User: The target is shikimate kinase: MPRVLLTGMSGTGKSTLRAEVERRGCRTVETDDEGWHRPDGGWDESRMATLLASHADLLVVGTADNQGRFYDRFAHVVLLSAPAEVLLARVAARTTNPYGRTPEQRAAILDHLETVEPLLRAGATLELDGRRPAPELADVVEGLLRGRPAGRG
The starting minibinder is: SKEFVNTDLIVEDGRNGEVLVSVNGGEPIPIKREDLEILNKIAERFEEAKKGEVDKFEVWKELKEAIDKMDYSEDVKRKLLAKLYLRYF

Folding the sequences together gives this model.
């Protein structure tokens, strides 16, 4: 019975996708909620281990610097990604305040993608394009939670 | 004092002044203690950013500049950046 980890860089749409999967009646956990991270930023390993032992059909959503210790506890590790130009455009579109779009902010987003996303990609068993509509992505994730092979889509 | 990157720290017998740091459940990497002290000060700045006292993107720039000066391979530098990203972004 499959557990699925949905991970990815900030701004790729993980929260929107989680909400759509949850709306369909699937069990989800958002690790950005209180109580999932230790003070040092990693997941609380005892709480995570207990959660994973208690549920078989579960979507866990988020990132942590110790997440790789849990990859073997998931049937699928899904990376949600989007191209840099899409993430930059989302920042530009979301901010109507002209003071919130700086060259420093854009440089940081590009730096994050170059430095961090390859680490997440190396651990992932499936990658989904965050440009796709959330209902379409949720069809894939819901299928994985129901035990369908990743290759069927 | 509490070390910012230490959930899997194995303290060596004081030789060479290094600590071992794990990123994303991977193999521990040796980090010089003086560099870890710098990273801890930047992590404190990220905590200030969570409270709205500073801009976290400015703190990221500080982190990048500090790590760029450290004497590690590019792979190690990327892992240290990833550890801070995964905590604060």
């Amino acid at each position: 019975m499959p557990r699925v980890l949905l991970t990815g860089m900030s701004g790729t749409g993980k929260s929107t996708l989680r909400a759509e999967v949850e709306r369909r009646g699937c069990r989800t956990v958002e690790t950005d909620d209180e109580g999932w991270h230790r003070p040092d930023g990693g997941w609380d390993e005892s709480r995570m281990a207990t959660l994973l032992a208690s549920h078989a059909d579960l979507l866990v959503v988020g990132t942590a610097d110790n997440q790789g210790r849990f990859y073997d506890r998931f049937a699928h590790v899904v990376l949600l990604s989007a191209p840099a130009e899409v993430l930059l455009a989302r920042v530009a579109a979301r901010t109507t305040n002209p003071y919130g779009r700086t060259p420093e902010q854009r440089a940081a987003i590009l730096d994050h993608l170059e430095t961090v996303e390859p680490l997440l990609r190396a651990g992932a068993t499936l990658e989904l394009d965050g440009r796709r509509p959330a209902p379409e992505l949720a069809d894939v994730v819901e299928g994985l939670l129901r035990g369908r092979p990743a290759g069927r889509g | 004092s509490k070390e910012f990157v230490n959930t899997d720290l194995i303290v060596e017998d004081g030789r060479n002044g290094e600590v071992l740091v794990s990123v994303n459940g991977g193999e521990p990497i040796p980090i010089k203690r003086e560099d870890l002290e710098i990273l801890n000060k930047i992590a404190e700045r990220f905590e200030e950013a969570k409270k709205g006292e500073v801009d976290k993107f400015e703190v990221w720039k500080e982190l990048k500049e500090a790590i760029d000066k450290m004497d590690y391979s590019e792979d190690v530098k990327r892992k240290l950046l990833a550890k801070l990203y995964l905590r604060y972004f």
How does it sit?

Model: Its second and third helices lie against the target's helical stretch around Asp111, His112, Thr115 and Val116. The third also reaches target loops at Met9, Asp40 and Asp65. Every structure and binding effect described here is computed, not measured.

User: What does R78S do?

Model: Binder Arg78 rests against target Thr115. The mutant is predicted to bind more weakly than its parent, the best design so far. Serine only grazes Thr115, probably because it is too short, and binder Phe89 loses its backbone hydrogen bond to target Ser10.

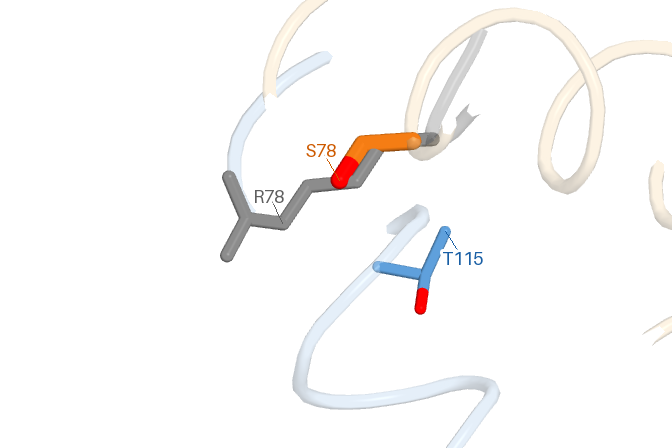
R78S beside target Thr115, with the old side chain gray, the new one orange and target residues blue. Dashes in these pictures mark polar contacts in a single prediction; the text goes by what most predictions agree on, which may be fewer bonds.

User: And K56R?

Model: Binder Lys56, in the second helix, has no lasting target contact. Predicted binding is improved, so this mutant becomes the parent. Arginine just brushes target Ser10, which hardly explains the gain.

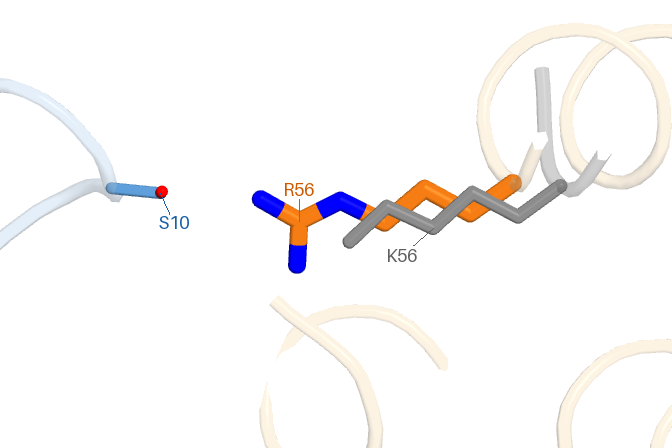
K56R near target Ser10.

User: What about W60Y?

Model: Binder Trp60 lies against target Ala108, Asp111 and His112, hydrogen-bonding to Asp111. Predicted affinity is much lower. Tyrosine keeps the hydrogen bond but loses the packing, suggesting that tryptophan's broad ring matters.

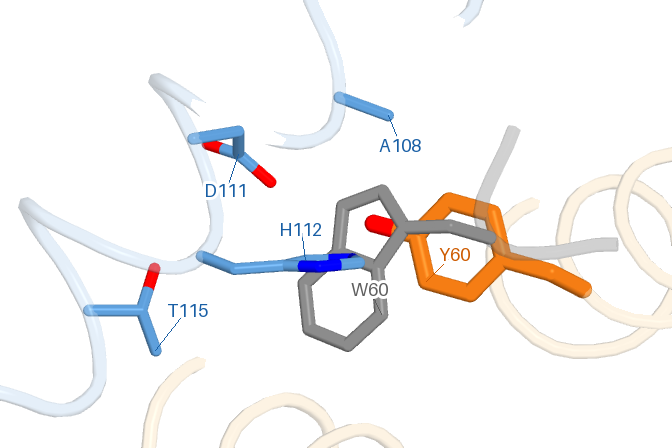
W60Y with target Ala108, Asp111 and His112.

User: N6W together with Y85W?

Model: Binder Asn6 hydrogen-bonds to target Asp65. Binder Tyr85, in the third helix, nestles among target Met9, His112 and Val116 and hydrogen-bonds to Ser10's backbone. The mutant ranks far worse and cannot be placed reliably. Either tryptophan might be too bulky.

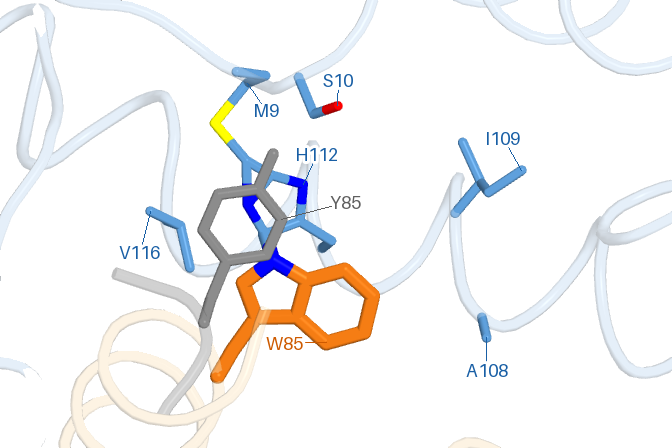
Y85W with target Met9, Ser10, His112 and Val116.

User: N6S with D8G?

Model: In this binder loop, Asn6 bonds to target Asp65, and Asp8 sits near the similarly charged target Glu45. Predicted binding is reduced. Serine makes no stable contact, and glycine skims target Asp40. The lost bond or a floppier loop may outweigh any relief from repulsion.

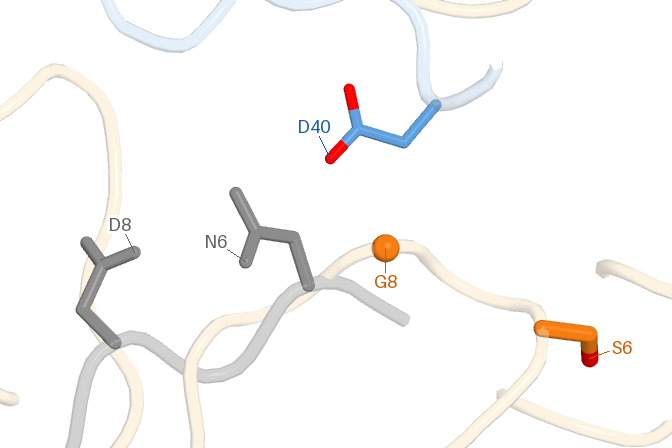
D8G and N6S with target Asp40.

User: How about V23K and D55Q?

Model: Both are in binder loops: Val23 lightly touches target Asp65 and Leu119, while Asp55 has no regular partner. This mutant is far inferior by the score. Its placement is uncertain, and those sparse contacts don't explain the drop.

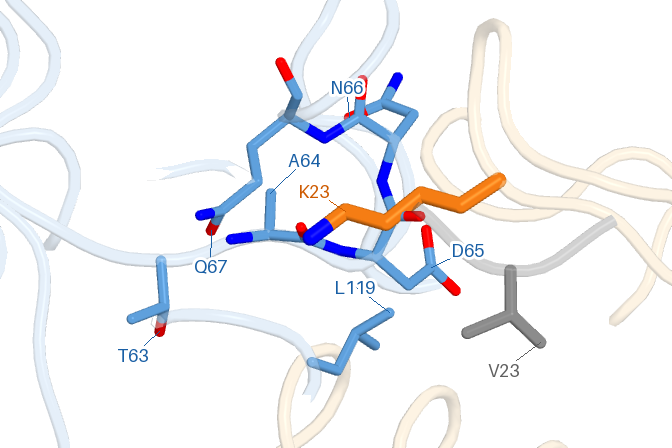
V23K, overlaid on the parent's pose, with target Asp65 and Leu119.

User: T7Y plus G25Q?

Model: Binder Thr7 grazes target Asp40, and binder Gly25 grazes target Asp65 and Arg69. The pair ranks worse. Tyrosine settles against Asp40 and glutamine against target Tyr71, but binder Asn24, Trp60 and Lys83 lose some packing. The larger loop residues may shift the binder.

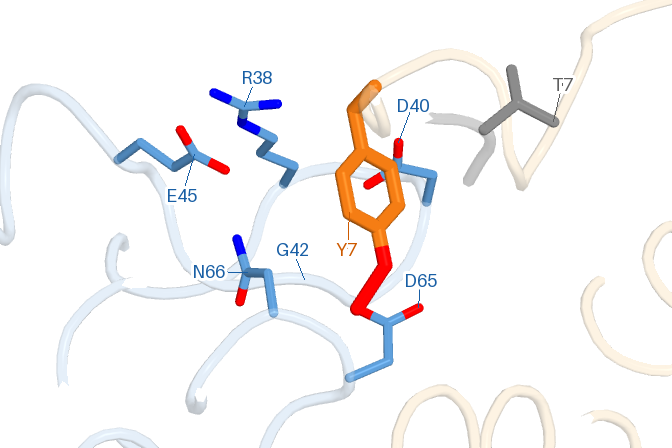
T7Y with target Arg38, Asp40 and Asp65.

User: What happens with Y85Q and L86M?

Model: Binder Tyr85 spans target Met9, His112 and Val116, and its neighbor Leu86 lies along target Thr63, Ala64 and Asp65. The mutant is predicted to bind much more weakly, with no dependable arrangement. Losing the ring is a plausible cause, though methionine could contribute.

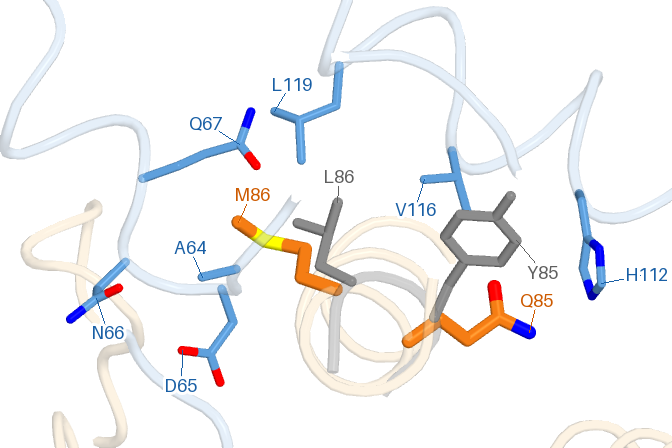
L86M and Y85Q, overlaid on the parent's pose, with target Asp65, His112 and Val116.

User: A82F with F89Q?

Model: Binder Ala82 touches target Val116. The binder's terminal Phe89 leans on target His112 and bonds through its backbone to Ser10. Predicted affinity is far lower, and the geometry is unresolved. Crowding at Val116 or losing the ring beside His112 could be responsible.

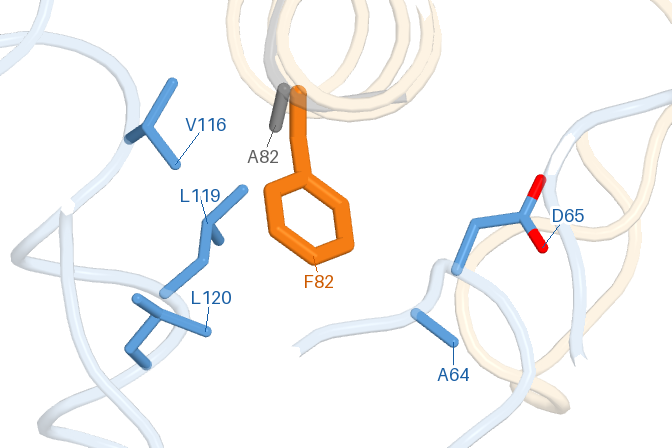
A82F with target Val116, Leu119 and Leu120.

User: W60T and R87S?

Model: Binder Trp60 covers target Ala108, Asp111 and His112, while binder Arg87 hydrogen-bonds to the target backbone at Pro39 and Asp40. Predicted binding is greatly reduced, with no clear docking position. Both replacements are probably too short to keep those contacts.

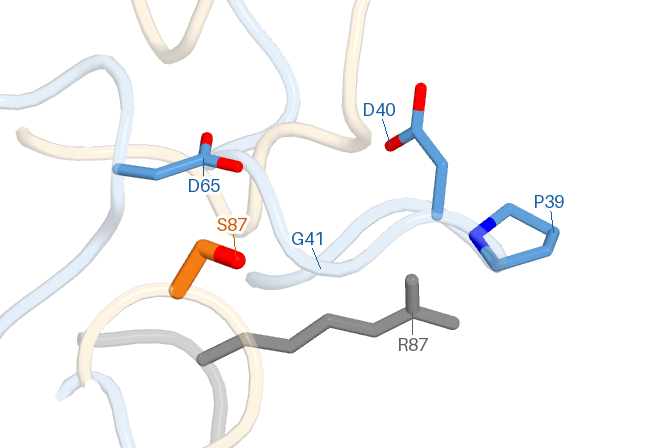
R87S, overlaid on the parent's pose, with target Pro39, Asp40 and Gly41.

User: And F57S with S73P?

Model: Binder Phe57 meets target Gln105 and Ala108, whereas binder Ser73 is in a loop with no persistent target contact. The mutant is inferior by the score. Ser57 touches target Tyr99, Glu104 and Gln105, the proline finds no partner, and binder Leu86 loses its packing against target Thr63. Either change might disturb the fit.

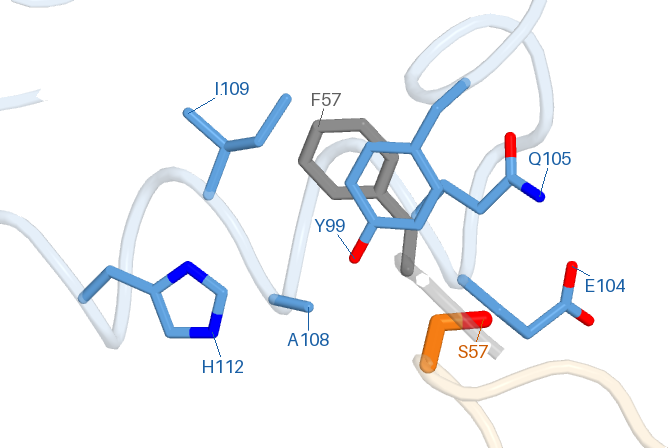
F57S with target Tyr99, Glu104, Gln105 and Ala108.

User: F4N plus R87G?

Model: Binder Phe4 skims target Asp40, and binder Arg87 holds that same loop. The mutant ranks far worse, and no trustworthy pose emerges. Glycine removes arginine's hydrogen bonds and may loosen the helix, but its effect is not isolated.

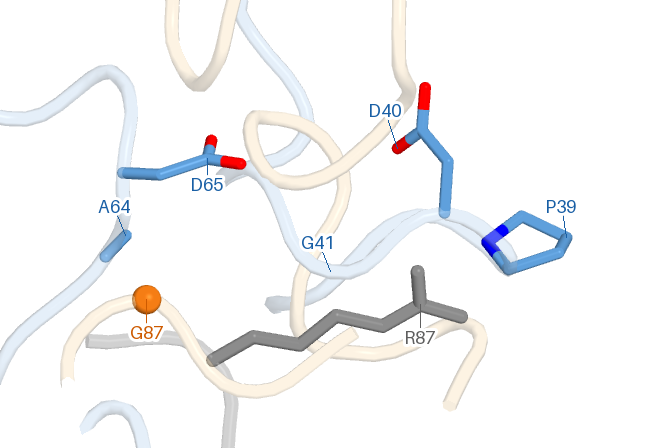
R87G, overlaid on the parent's pose, with target Pro39, Asp40 and Gly41.

User: What does Y85M do alone?

Model: Binder Tyr85 links target Met9 and Ser10 with His112 and Val116. Predicted affinity is much lower, and the binder's position is unclear. A flexible hydrophobic chain apparently cannot replace tyrosine.

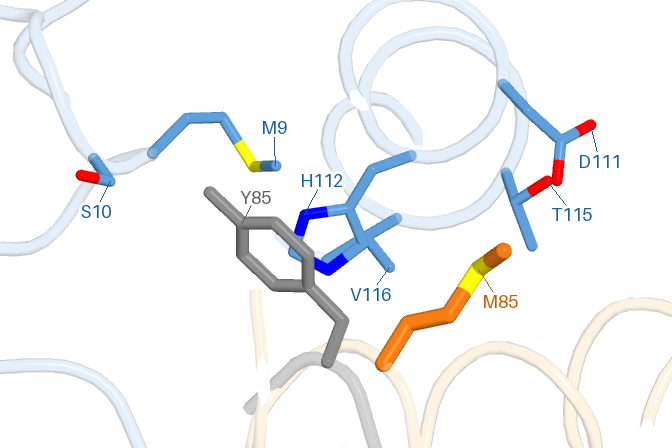
Y85M with target Met9, Ser10, His112 and Val116.

User: And Y85F?

Model: This removes only the hydroxyl of binder Tyr85, the likely partner of target Ser10's backbone. Predicted binding is sharply reduced, again without a reliable placement. That suggests the hydroxyl matters, and an aromatic ring is not enough.

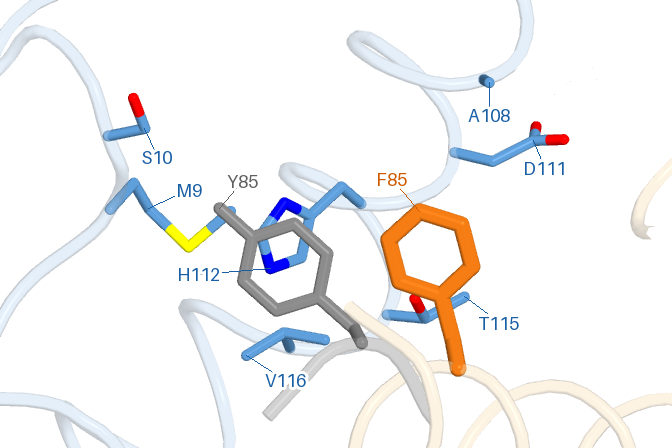
Y85F with target Met9, Ser10, His112 and Val116.

User: F57D with F89Y?

Model: Binder Phe57 contacts target Gln105 and Ala108, and binder Phe89 contacts target His112 and Ser10. The mutant is predicted to bind more tightly, and both changes carry forward. Asp57 hydrogen-bonds to target Tyr99, while Tyr89 stays against His112 without the Ser10 bond. Binder Lys50 gains a bond to target Pro39's backbone, though binder Asn24 loses its backbone bond to target Asp65. Aspartate is a good acceptor for a tyrosine hydroxyl, which may help, but neither change can be credited alone.

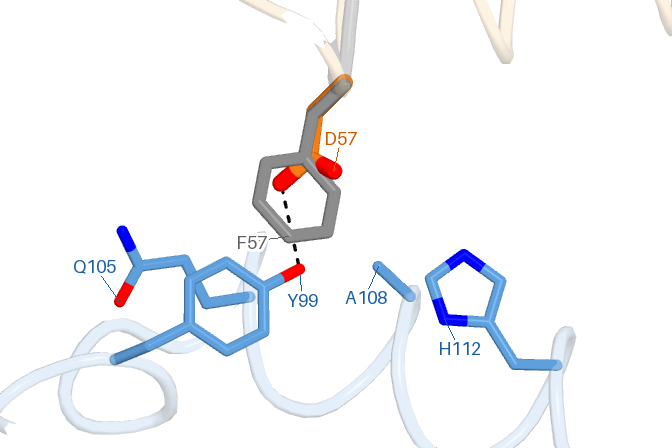
F57D with target Tyr99, Gln105 and Ala108.

User: What about K64I?

Model: Binder Lys64, in the second helix, forms a salt bridge with target Asp111. The mutant ranks far worse and has no convincing pose. Isoleucine cannot pair with that charge, which likely explains the loss.

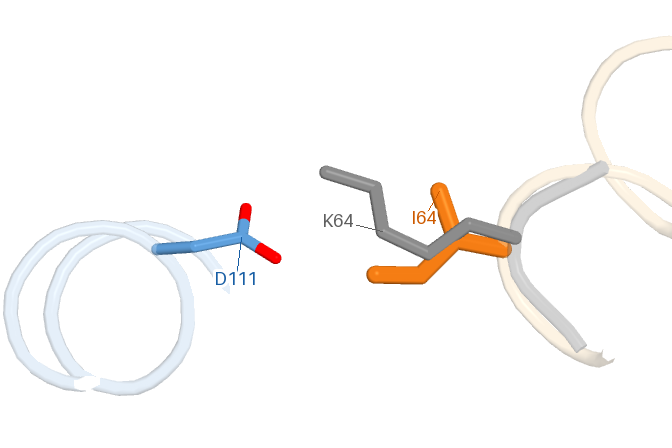
K64I, overlaid on the parent's pose, with target Asp111.

User: I67V together with L81K?

Model: Binder Ile67 makes no sustained target contact, while binder Leu81 sits against target Thr115. Predicted affinity is higher, so both changes stay. Val67 remains off the interface, Lys81 keeps the Thr115 contact, and binder Arg78 now also reaches target Pro118. Lysine's long stem may stand in for leucine, but the contacts don't show which change helps.

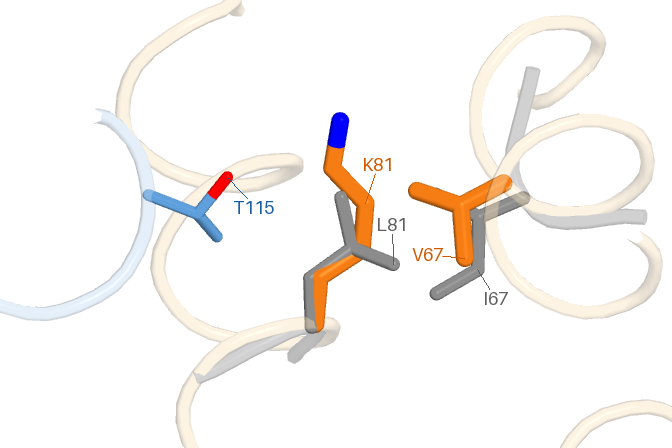
L81K and I67V with target Thr115.

User: Which design is best overall?

Model: The one carrying K56R, F57D, I67V, L81K and F89Y, which ranks far better than the start and has a confidently predicted interface: SKEFVNTDLIVEDGRNGEVLVSVNGGEPIPIKREDLEILNKIAERFEEAKKGEVDRDEVWKELKEAVDKMDYSEDVKRKLKAKLYLRYY

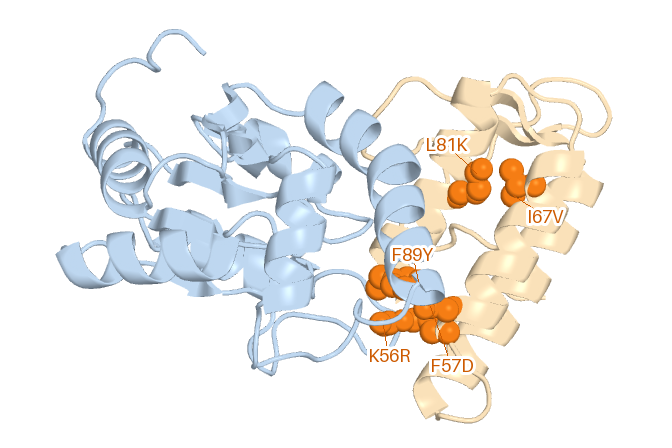
The final complex, with the target pale blue, the binder pale orange and side chains that differ from the start as orange spheres.

User: What does this target want from a binder?

Model: The predictions favor aromatic residues around target His112, especially binder Trp60 and Tyr85. Every mutant replacing either ranks far worse, although Tyr85's bond to target Ser10 is absent from the final model. They also favor a positive Lys64 opposite target Asp111 and a long Arg78 against target Thr115.

Paired changes give less certain support to a small Ala82 by target Val116, Leu86 by target Asp65, Arg87 reaching the target's Asp40 loop, Asp57 facing target Tyr99, and a ring at binder position 89. The predictions argue against shrinking the main anchors or removing Lys64's charge and, more tentatively, against adding bulk to the binder's loops.